The target was a bacilliredoxin of the BrxA/BrxB family, a small bacterial redox protein.

Target sequence: MPYSPLLVKPMREELTSVGFVELLTADDVDRAMKDAATGVTLVAINSVTGCAAGMARPGARVALSGDAKRPDRLLTVFDEQDLEATAQMRSHFPDIPPSHPSFALFKDGELVHFVPRHRIEGRDAESVAADLEAAFNEFGQ

Starting nanobody sequence: QLQLVESGGGLVQAGGSMRLSCAASRNIKNFFEGWHRQAPGKQRELVAKIFSRYTYYADSVKGRFTISRDNTKNTVYLQMNSLKVEDTAVYYCAAREVWEYEYYWGQGTQVTVSS

This is the structural model for those sequences.
Amino acid sequence: MPYSPLLVKPMREELTSVGFVELLTADDVDRAMKDAATGVTLVAINSVTGCAAGMARPGARVALSGDAKRPDRLLTVFDEQDLEATAQMRSHFPDIPPSHPSFALFKDGELVHFVPRHRIEGRDAESVAADLEAAFNEFGQ
Amino acid sequence: QLQLVESGGGLVQAGGSMRLSCAASRNIKNFFEGWHRQAPGKQRELVAKIFSRYTYYADSVKGRFTISRDNTKNTVYLQMNSLKVEDTAVYYCAAREVWEYEYYWGQGTQVTVSS
């Protein structure tokens, strides 16, 4: 069941304030992922719950403020809130079990890296950022 | 730890076909997987890779080779058709978890294409 919009607003803004575009519907995802067929695209699967939820967003913010190569696009879907958009995004990596929070990195429309919840939980923001920065540099433009 | 065991290599006449198998020691659903090859005196090169619905083929094998995966058997296959002498190499199976950078490698299987 979705959470109150007022409850989740700060969590959405934590990502949009650093350049993530929120995808609220399945149609939003379809349009954005056509553009992701070229270049490097980072997708954040945002969430309210999970021990990792408090560090995933700060981790992404740290990674994007550093010196690593920046993805060409930053997209986000909010699991637990925007369920149809999240399901549509997950259709691009159907063999990966669902988890939130998580990150997917695409290069030229192909998934090249995925950071599931279990790789975020128990880590501080700097450690999450280091993983994302390594992926940006490995697969960046 | 993941163990990868290649099988199916051997001697084949040019124009023939051969199927390689790579059996994994555990579930490979969350792995990027592929086949590489190394001809005598050459660098190891990517031949084909697979993840979920996505496949890639090197230009030299496109249209002749097909990679596929059976998750119920934890096995990846390389079907090689219209083989050429230039395809002669040791073929290696490789895999990495989608959240890691390091590859696990098989021991290799020799493919020899005679004219």
């Amino acid at each position: 069941m979705p959470y109150s919009p007022l409850l989740v607003k700060p969590m959405r803004e934590e990502l949009t304030s650093v350049g993530f575009v929120e995808l609220l519907t399945a149609d939003d995802v379809d349009r954005a992922m056509k553009d992701a067929a070229t270049g490097v695209t980072l997708v954040a699967i945002n969430s309210v719950t999970g021990c990792a939820a408090g560090m995933a967003r700060p981790g992404a913010r740290v990674a994007l403020s550093g010196d690593a190569k920046r993805p060409d696009r930053l997209l986000t879907v909010f699991d637990e809130q925007d369920l149809e958009a999240t399901a549509q995004m997950r259709s691009h990596f159907p063999d990966i079990p669902p988890s939130h929070p998580s990150f997917a990195l695409f290069k030229d429309g192909e998934l090249v890296h995925f950071v599931p919840r279990h790789r975020i939980e128990g880590r501080d923001a700097e450690s999450v950022a280091a993983d994302l920065e390594a992926a940006f540099n490995e697969f960046g433009q | 730890q993941l163990q990868l065991v290649e099988s199916g290599g051997g001697l084949v006449q040019a124009g023939g076909s051969m199927r390689l198998s790579c059996a994994a020691s555990r579930n490979i659903k969350n792995f990027f997987e592929g086949w590489h090859r190394q001809a005598p005196g050459k660098q190891r090169e990517l031949v084909a890779k697979i993840f979920s619905r996505y496949t890639y083929y090197a230009d030299s094998v496109k249209g002749r080779f097909t990679i596929s995966r059976d998750n119920t058997k934890n096995t990846v296959y390389l079907q090689m058709n219209s083989l050429k002498v230039e395809d002669t190499a040791v073929y290696y199976c490789a895999a990495r978890e989608v959240w890691e950078y390091e590859y696990y490698w098989g021991q290799g299987t020799q493919v020899t294409v005679s004219s």

The site on the target centred on a strand, Glu110 to Phe114. It also took in a helix end and loop from Ser91 to Pro97, the stretch around Pro116 and Arg119, and a helical face carrying Asp131, Ala134, Ala135, Glu138 and Phe139. Residues were numbered sequentially along each chain, without an antibody numbering scheme. Every structure and effect described here was computed, and none was confirmed by experiment.

In the starting model, the binder's CDR3 held the target strand through hydrogen bonds from Arg96 and Val98, while its Trp99, Glu100 and Tyr101 reached the surrounding surface. CDR1 and CDR2 lay against the beginning of the strand and the region around target Asp95.

Following Tyr54→Gly in CDR2, predicted binding to the target was reduced. The tyrosine had made a hydrogen bond to the backbone of target His92, and with glycine the binder could not be placed reliably. Loss of that bond, or a more flexible loop, may have been responsible in this background. The starting sequence remained the best design so far.

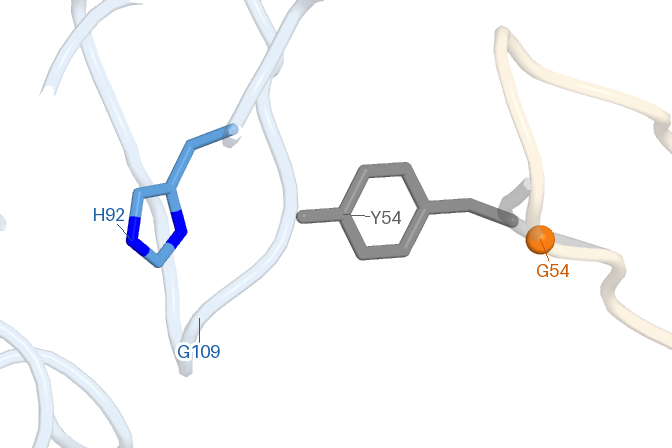
Tyr54→Gly laid onto the earlier pose near target His92 and Gly109, with the old residue in gray, the new one in orange and target residues in blue. These views use one predicted model apiece and draw its polar contacts as dashes; only those that persist from model to model count as bonds in the text.

The next design combined Phe32→Arg in CDR1 with Tyr101→Phe in CDR3, and the computed verdict was destabilizing for binding. Phe32 had rested against target Leu111 and Val112. Tyr101 had lain against target His113, Ala134, Ala135 and Glu138, with a hydrogen bond to the Ala135 backbone. The pair put a charge at a nonpolar contact and removed a hydroxyl, but no dependable model emerged to show which mattered. The design was set aside.

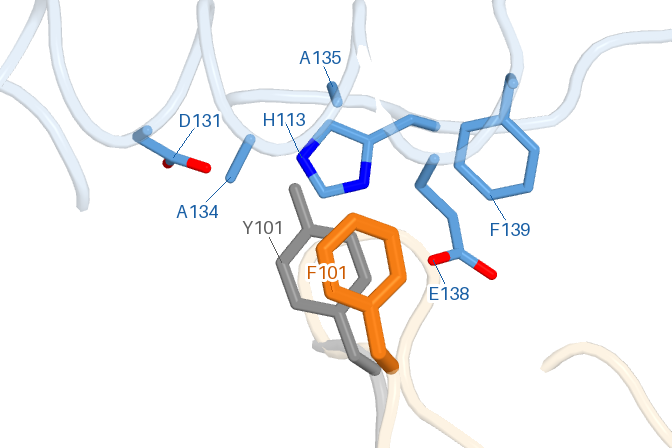
Tyr101→Phe laid onto the earlier pose, with target His113, Ala134, Ala135, Glu138 and Phe139.

Following Lys49→Glu in CDR2 and Tyr101→Lys, the complex was predicted to be less stable. Lys49 had formed a salt bridge with target Glu110, so glutamate probably set like charges together. Lysine at 101 gave up the flat ring that had covered the target helix. The binding geometry was uncertain, and either substitution could have caused the loss.

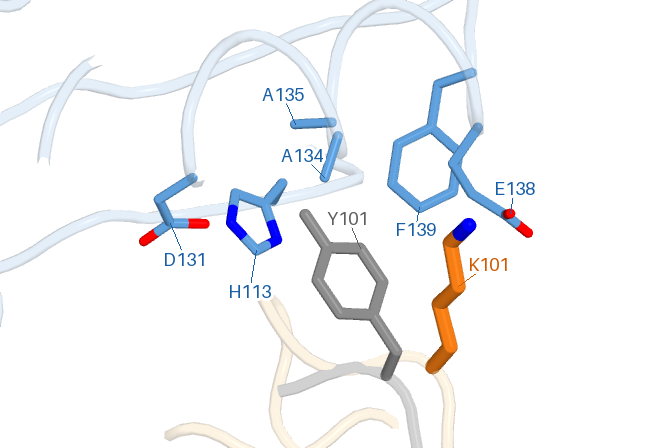
Tyr101→Lys laid onto the earlier pose, with target His113, Asp131, Ala134, Ala135 and Glu138.

For Phe32→Leu with Tyr54→Lys, the predicted consequence for complex formation was a loss. Leucine kept position 32 nonpolar but had less surface to offer target Leu111 and Val112. A flexible lysine might not have reproduced the tyrosine's bond to target His92. With no settled structure, both explanations remained inferences.

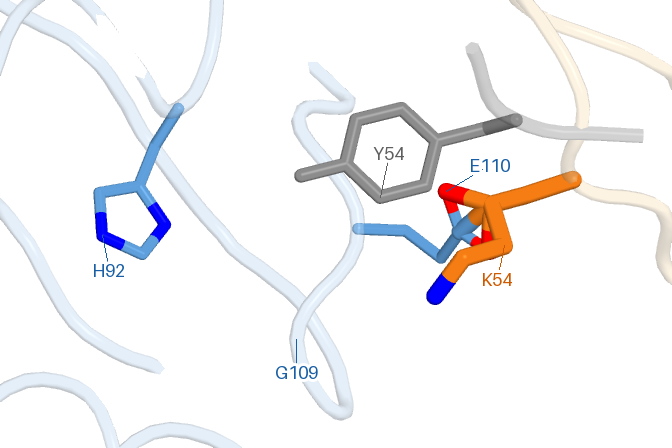
Tyr54→Lys near target His92, Gly109 and Glu110.

Introducing Glu100→Asp and Tyr101→Arg into CDR3 decreased the binder's predicted affinity. Glu100 had made a salt bridge with target Arg119, and aspartate kept the charge on a shorter reach. Arginine replaced an aromatic ring with a charged group beside the target's two helix alanines. Either could have fitted poorly, but the model was too uncertain to tell.

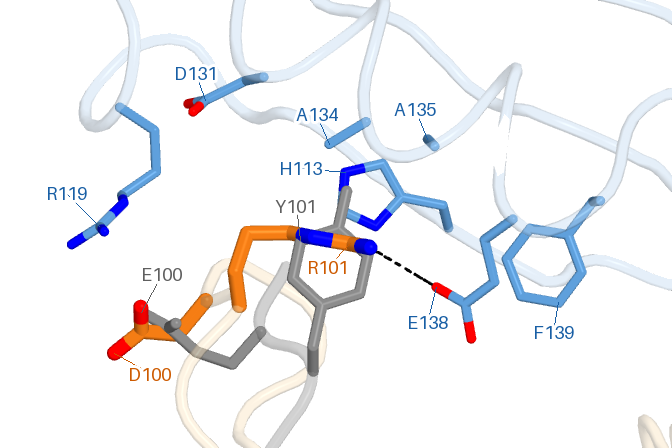
Tyr101→Arg and Glu100→Asp, with target His113, Arg119, Ala134, Ala135 and Glu138.

Following Phe32→Arg alone, modelled binding was reduced. The phenyl ring on target Leu111 and Val112 was gone, and no clear binding mode took its place. In the starting background, arginine apparently could not make up for that nonpolar contact.

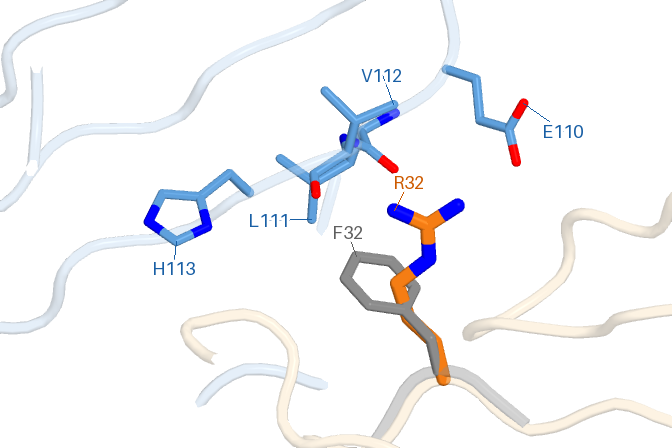
Phe32→Arg laid onto the earlier pose beside target Glu110, Leu111, Val112 and His113.

Another design carried Lys29→Asp in CDR1 and Lys49→Asn, and was computed to be destabilizing for binding. Both lysines had met acidic target residues, Lys29 touching Asp95 and Lys49 pairing with Glu110. Reversing one charge and removing the other plausibly spoiled that match, although the new contacts could not be established. The starting sequence was still the best design so far.

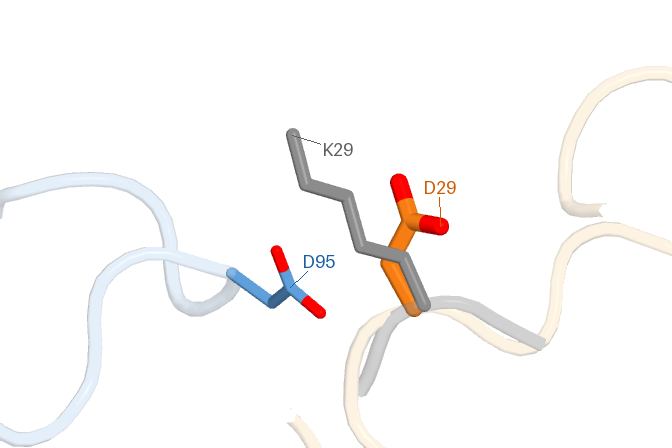
Lys29→Asp laid onto the earlier pose beside target Asp95.

Following Tyr54→Gly and Tyr101→Phe together, the complex was predicted to be far more stable. Gly54 gave up the bond to target His92 and only grazed target Glu110. Phe101 lost the bond to the target Ala135 backbone, but kept its contacts with His113, Ala134, Ala135 and Glu138 and added Phe139. A ring without a hydroxyl seemed to sit more comfortably on this largely nonpolar patch.

Each substitution had already appeared in a poorer design, glycine alone and phenylalanine alongside Arg32. The comparison with glycine alone pointed to an important role for Phe101, but did not show what it would do without Gly54. Both were carried forward in the new best design so far.

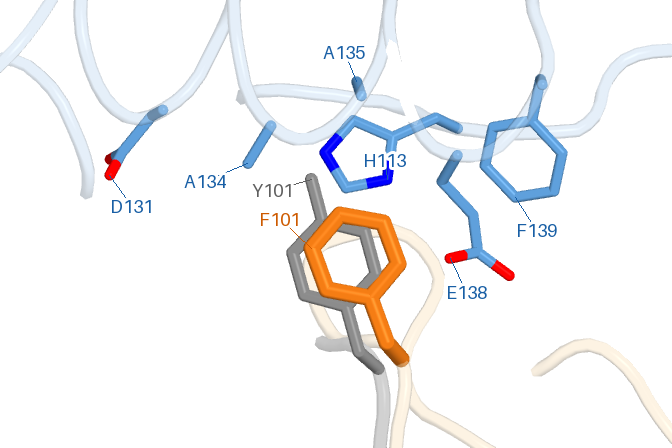
Tyr101→Phe among target His113, Ala134, Ala135, Glu138 and Phe139.

Introducing Trp99→Leu into CDR3 of that design greatly decreased its predicted affinity. The tryptophan had spread over target Pro116, His118 and Arg119, and the leucine variant had no well-defined position on the target. Hydrophobicity alone appeared insufficient, probably because leucine could not cover the same area as the indole ring.

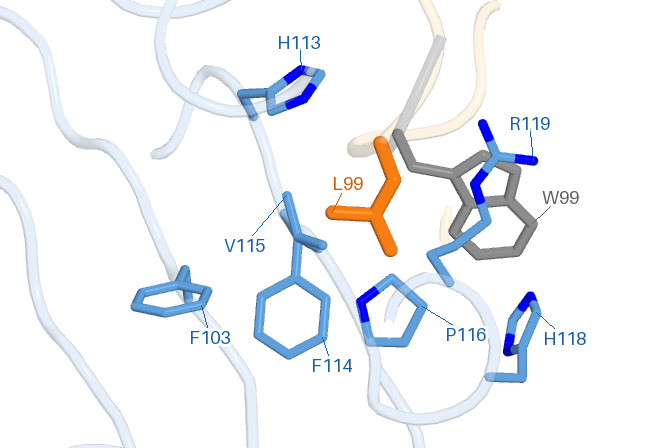
Trp99→Leu laid onto the earlier pose, with target Phe114, Pro116, His118 and Arg119.

Following Lys29→Thr and Trp99→Gly, predicted binding was sharply reduced. Threonine removed the positive charge beside target Asp95, glycine removed the whole side chain from the patch around target Pro116, and the complex could not be modelled with confidence. The leucine result made the missing tryptophan the likelier cause, though a cost from Thr29 was not excluded. Neither substitution was kept.

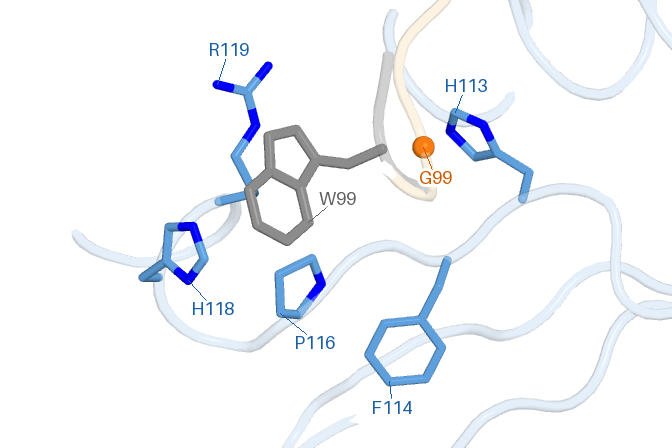
Trp99→Gly laid onto the earlier pose, with target Phe114, Pro116, His118 and Arg119.

For Asn30→Tyr with Phe32→Arg, both in CDR1, the predicted consequence for complex formation was a gain. Asn30 had only brushed target Asp95, Ile96 and Pro97, whereas the larger tyrosine settled against Ile96 and Pro97. Arg32 traded the phenyl ring's contacts with target Leu111, Val112 and His113 for a salt bridge to Asp95 and a hydrogen bond to the Leu111 backbone.

Other binder residues adjusted. Phe51 shifted from target Ile96 and Leu111 to Glu110, Arg53 gained a hydrogen bond to target His92, Arg96 reached target Phe139, and Lys29 left target Asp95. Since Arg32 had been unfavorable in the starting background, its fit here presumably depended on Tyr30, on the substitutions already retained, or on both. The pair was carried forward in the best design so far.

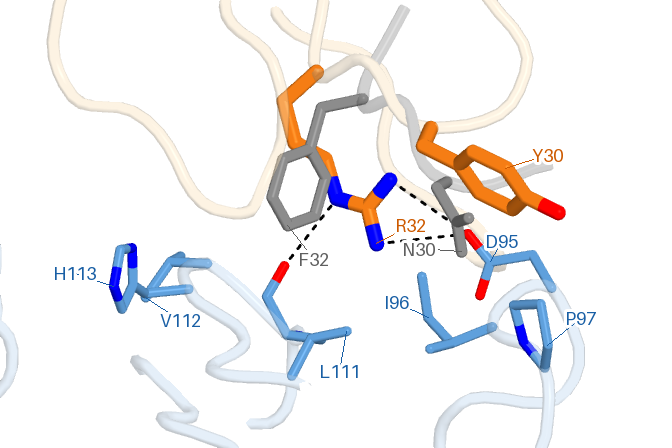
Phe32→Arg and Asn30→Tyr, with target Asp95, Ile96, Pro97, Leu111, Val112 and His113.

The next design carried Arg32→Tyr and Phe101→Tyr, and the computed verdict was strongly destabilizing for binding. Tyrosine at 32 could not supply the salt bridge to target Asp95, and tyrosine at 101 returned a hydroxyl to the patch around target Ala134 and Ala135. No trustworthy arrangement was found, and the two effects could not be separated. Both substitutions were dropped.

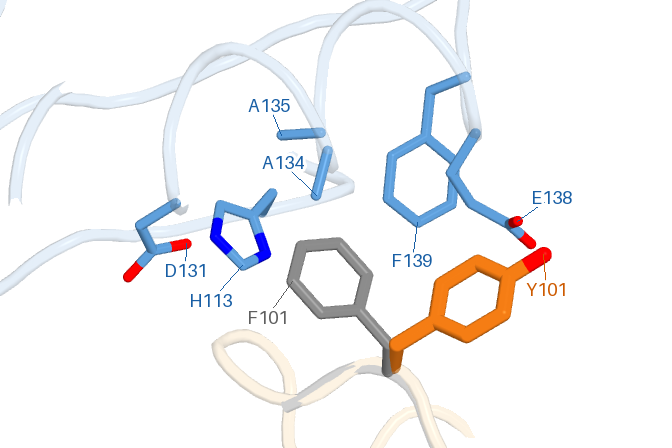
Phe101→Tyr laid onto the earlier pose, with target His113, Ala134, Ala135, Glu138 and Phe139.

Following Tyr57→Gln in CDR2, the complex was predicted to be more stable. Neither residue made a persistent contact with the target, so the contacts did not explain the gain. Gln57 was retained, and this became the best design so far.

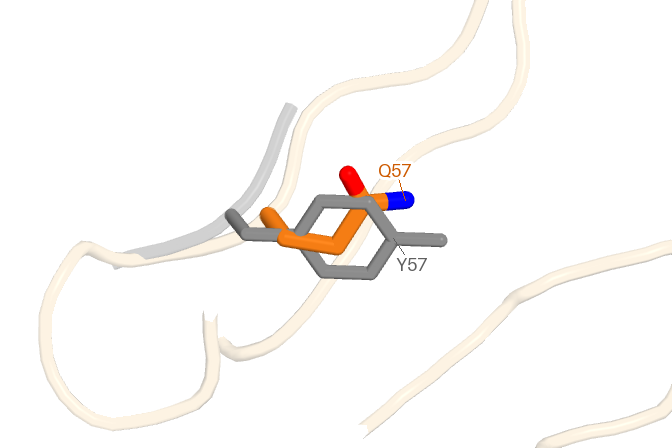
Tyr57→Gln, with no target residue near enough to be drawn.

Introducing Phe101→Tyr alone greatly decreased the binder's predicted affinity. Phenylalanine had lain against target His113, Ala134, Ala135, Glu138 and Phe139. Tyrosine made hydrogen bonds to target His113 and Asp131 and to the backbones of Asp131 and Ala135, but lost the packing against Glu138 and Phe139. Elsewhere, binder Trp99 gained a backbone hydrogen bond to target Arg119, and binder Ser52 lost its bond to target Asp95.

This design isolated the effect of a single hydroxyl. The added hydrogen bonds apparently did not repay the disturbed contacts and the cost of taking a polar group out of water. Phe101 stayed.

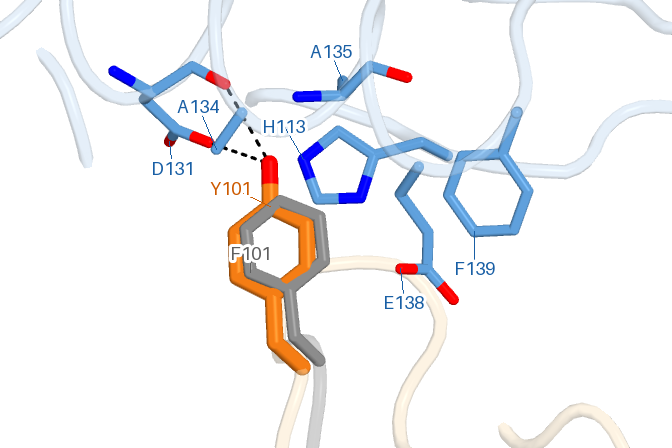
Phe101→Tyr among target His113, Asp131, Ala134, Ala135, Glu138 and Phe139.

Following Gly54→Phe, modelled binding was greatly reduced. By this stage the backbone of Gly54 formed a hydrogen bond to target Glu110, and with phenylalanine the binder's placement became uncertain. A bulky ring may have blocked that close approach, or disfavored a backbone shape open to glycine. The preference seemed to depend on context, because tyrosine had outperformed glycine in the starting background. Gly54 stayed.

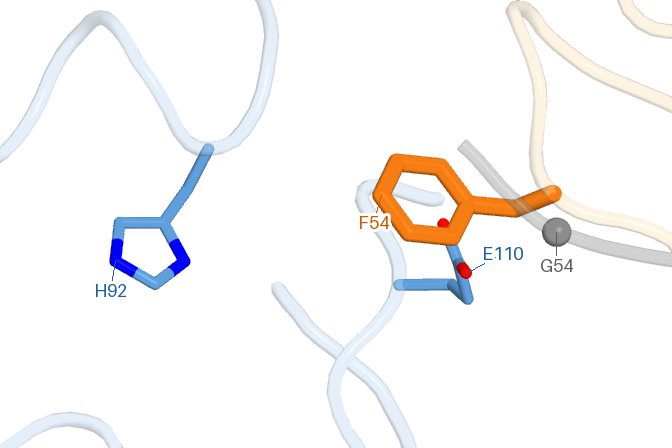
Gly54→Phe laid onto the earlier pose near target His92 and Glu110.

The best design overall carried Asn30→Tyr, Phe32→Arg, Tyr54→Gly, Tyr57→Gln and Tyr101→Phe, and its predicted binding was far better than that of the start. Its interface was modelled with confidence.

Final sequence: QLQLVESGGGLVQAGGSMRLSCAASRNIKYFREGWHRQAPGKQRELVAKIFSRGTYQADSVKGRFTISRDNTKNTVYLQMNSLKVEDTAVYYCAAREVWEFEYYWGQGTQVTVSS

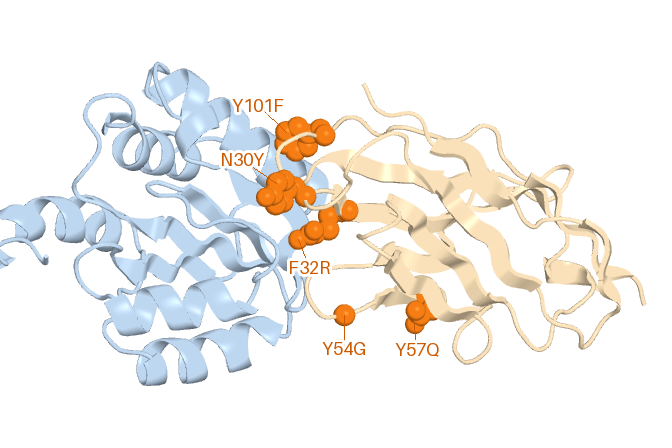
The whole final complex, with the target in pale blue, the binder in pale orange and the side chains that differ from the start as orange spheres.

Taken together, the predictions favored a binder whose CDR3 held the target strand and covered the neighbouring patches with aromatic rings. The clearest preferences were phenylalanine at 101, against target His113 and the helical face from Ala134 to Phe139, and the broad tryptophan at 99, over target Phe114 and Pro116. Binder Val98 paired its backbone with that of target Phe114, and binder Arg96 bonded to the target Val112 backbone, though neither was varied. Binder Glu100 supplied an acid that reached target Arg119.

On the other side of the site, the favored combination placed Tyr30 on target Pro97 and Arg32 between target Asp95 and the Leu111 backbone. In CDR2, Phe51 rested on target Glu110, Ser52 and Arg53 made hydrogen bonds to target Asp95 and His92 respectively, and Gly54 brought its backbone to target Glu110. Gln57 was preferred without a steady contact.

The predictions argued against a smaller side chain at 99, a hydroxyl on the ring at 101, and phenylalanine at 54 once the rest of this interface was in place. Charged residues at 101 and replacements of Lys49 also fared poorly, although only paired designs tested them. Gly54 and Arg32 were each unfavorable alone in the starting sequence, so the predictions supported them only as parts of a combination.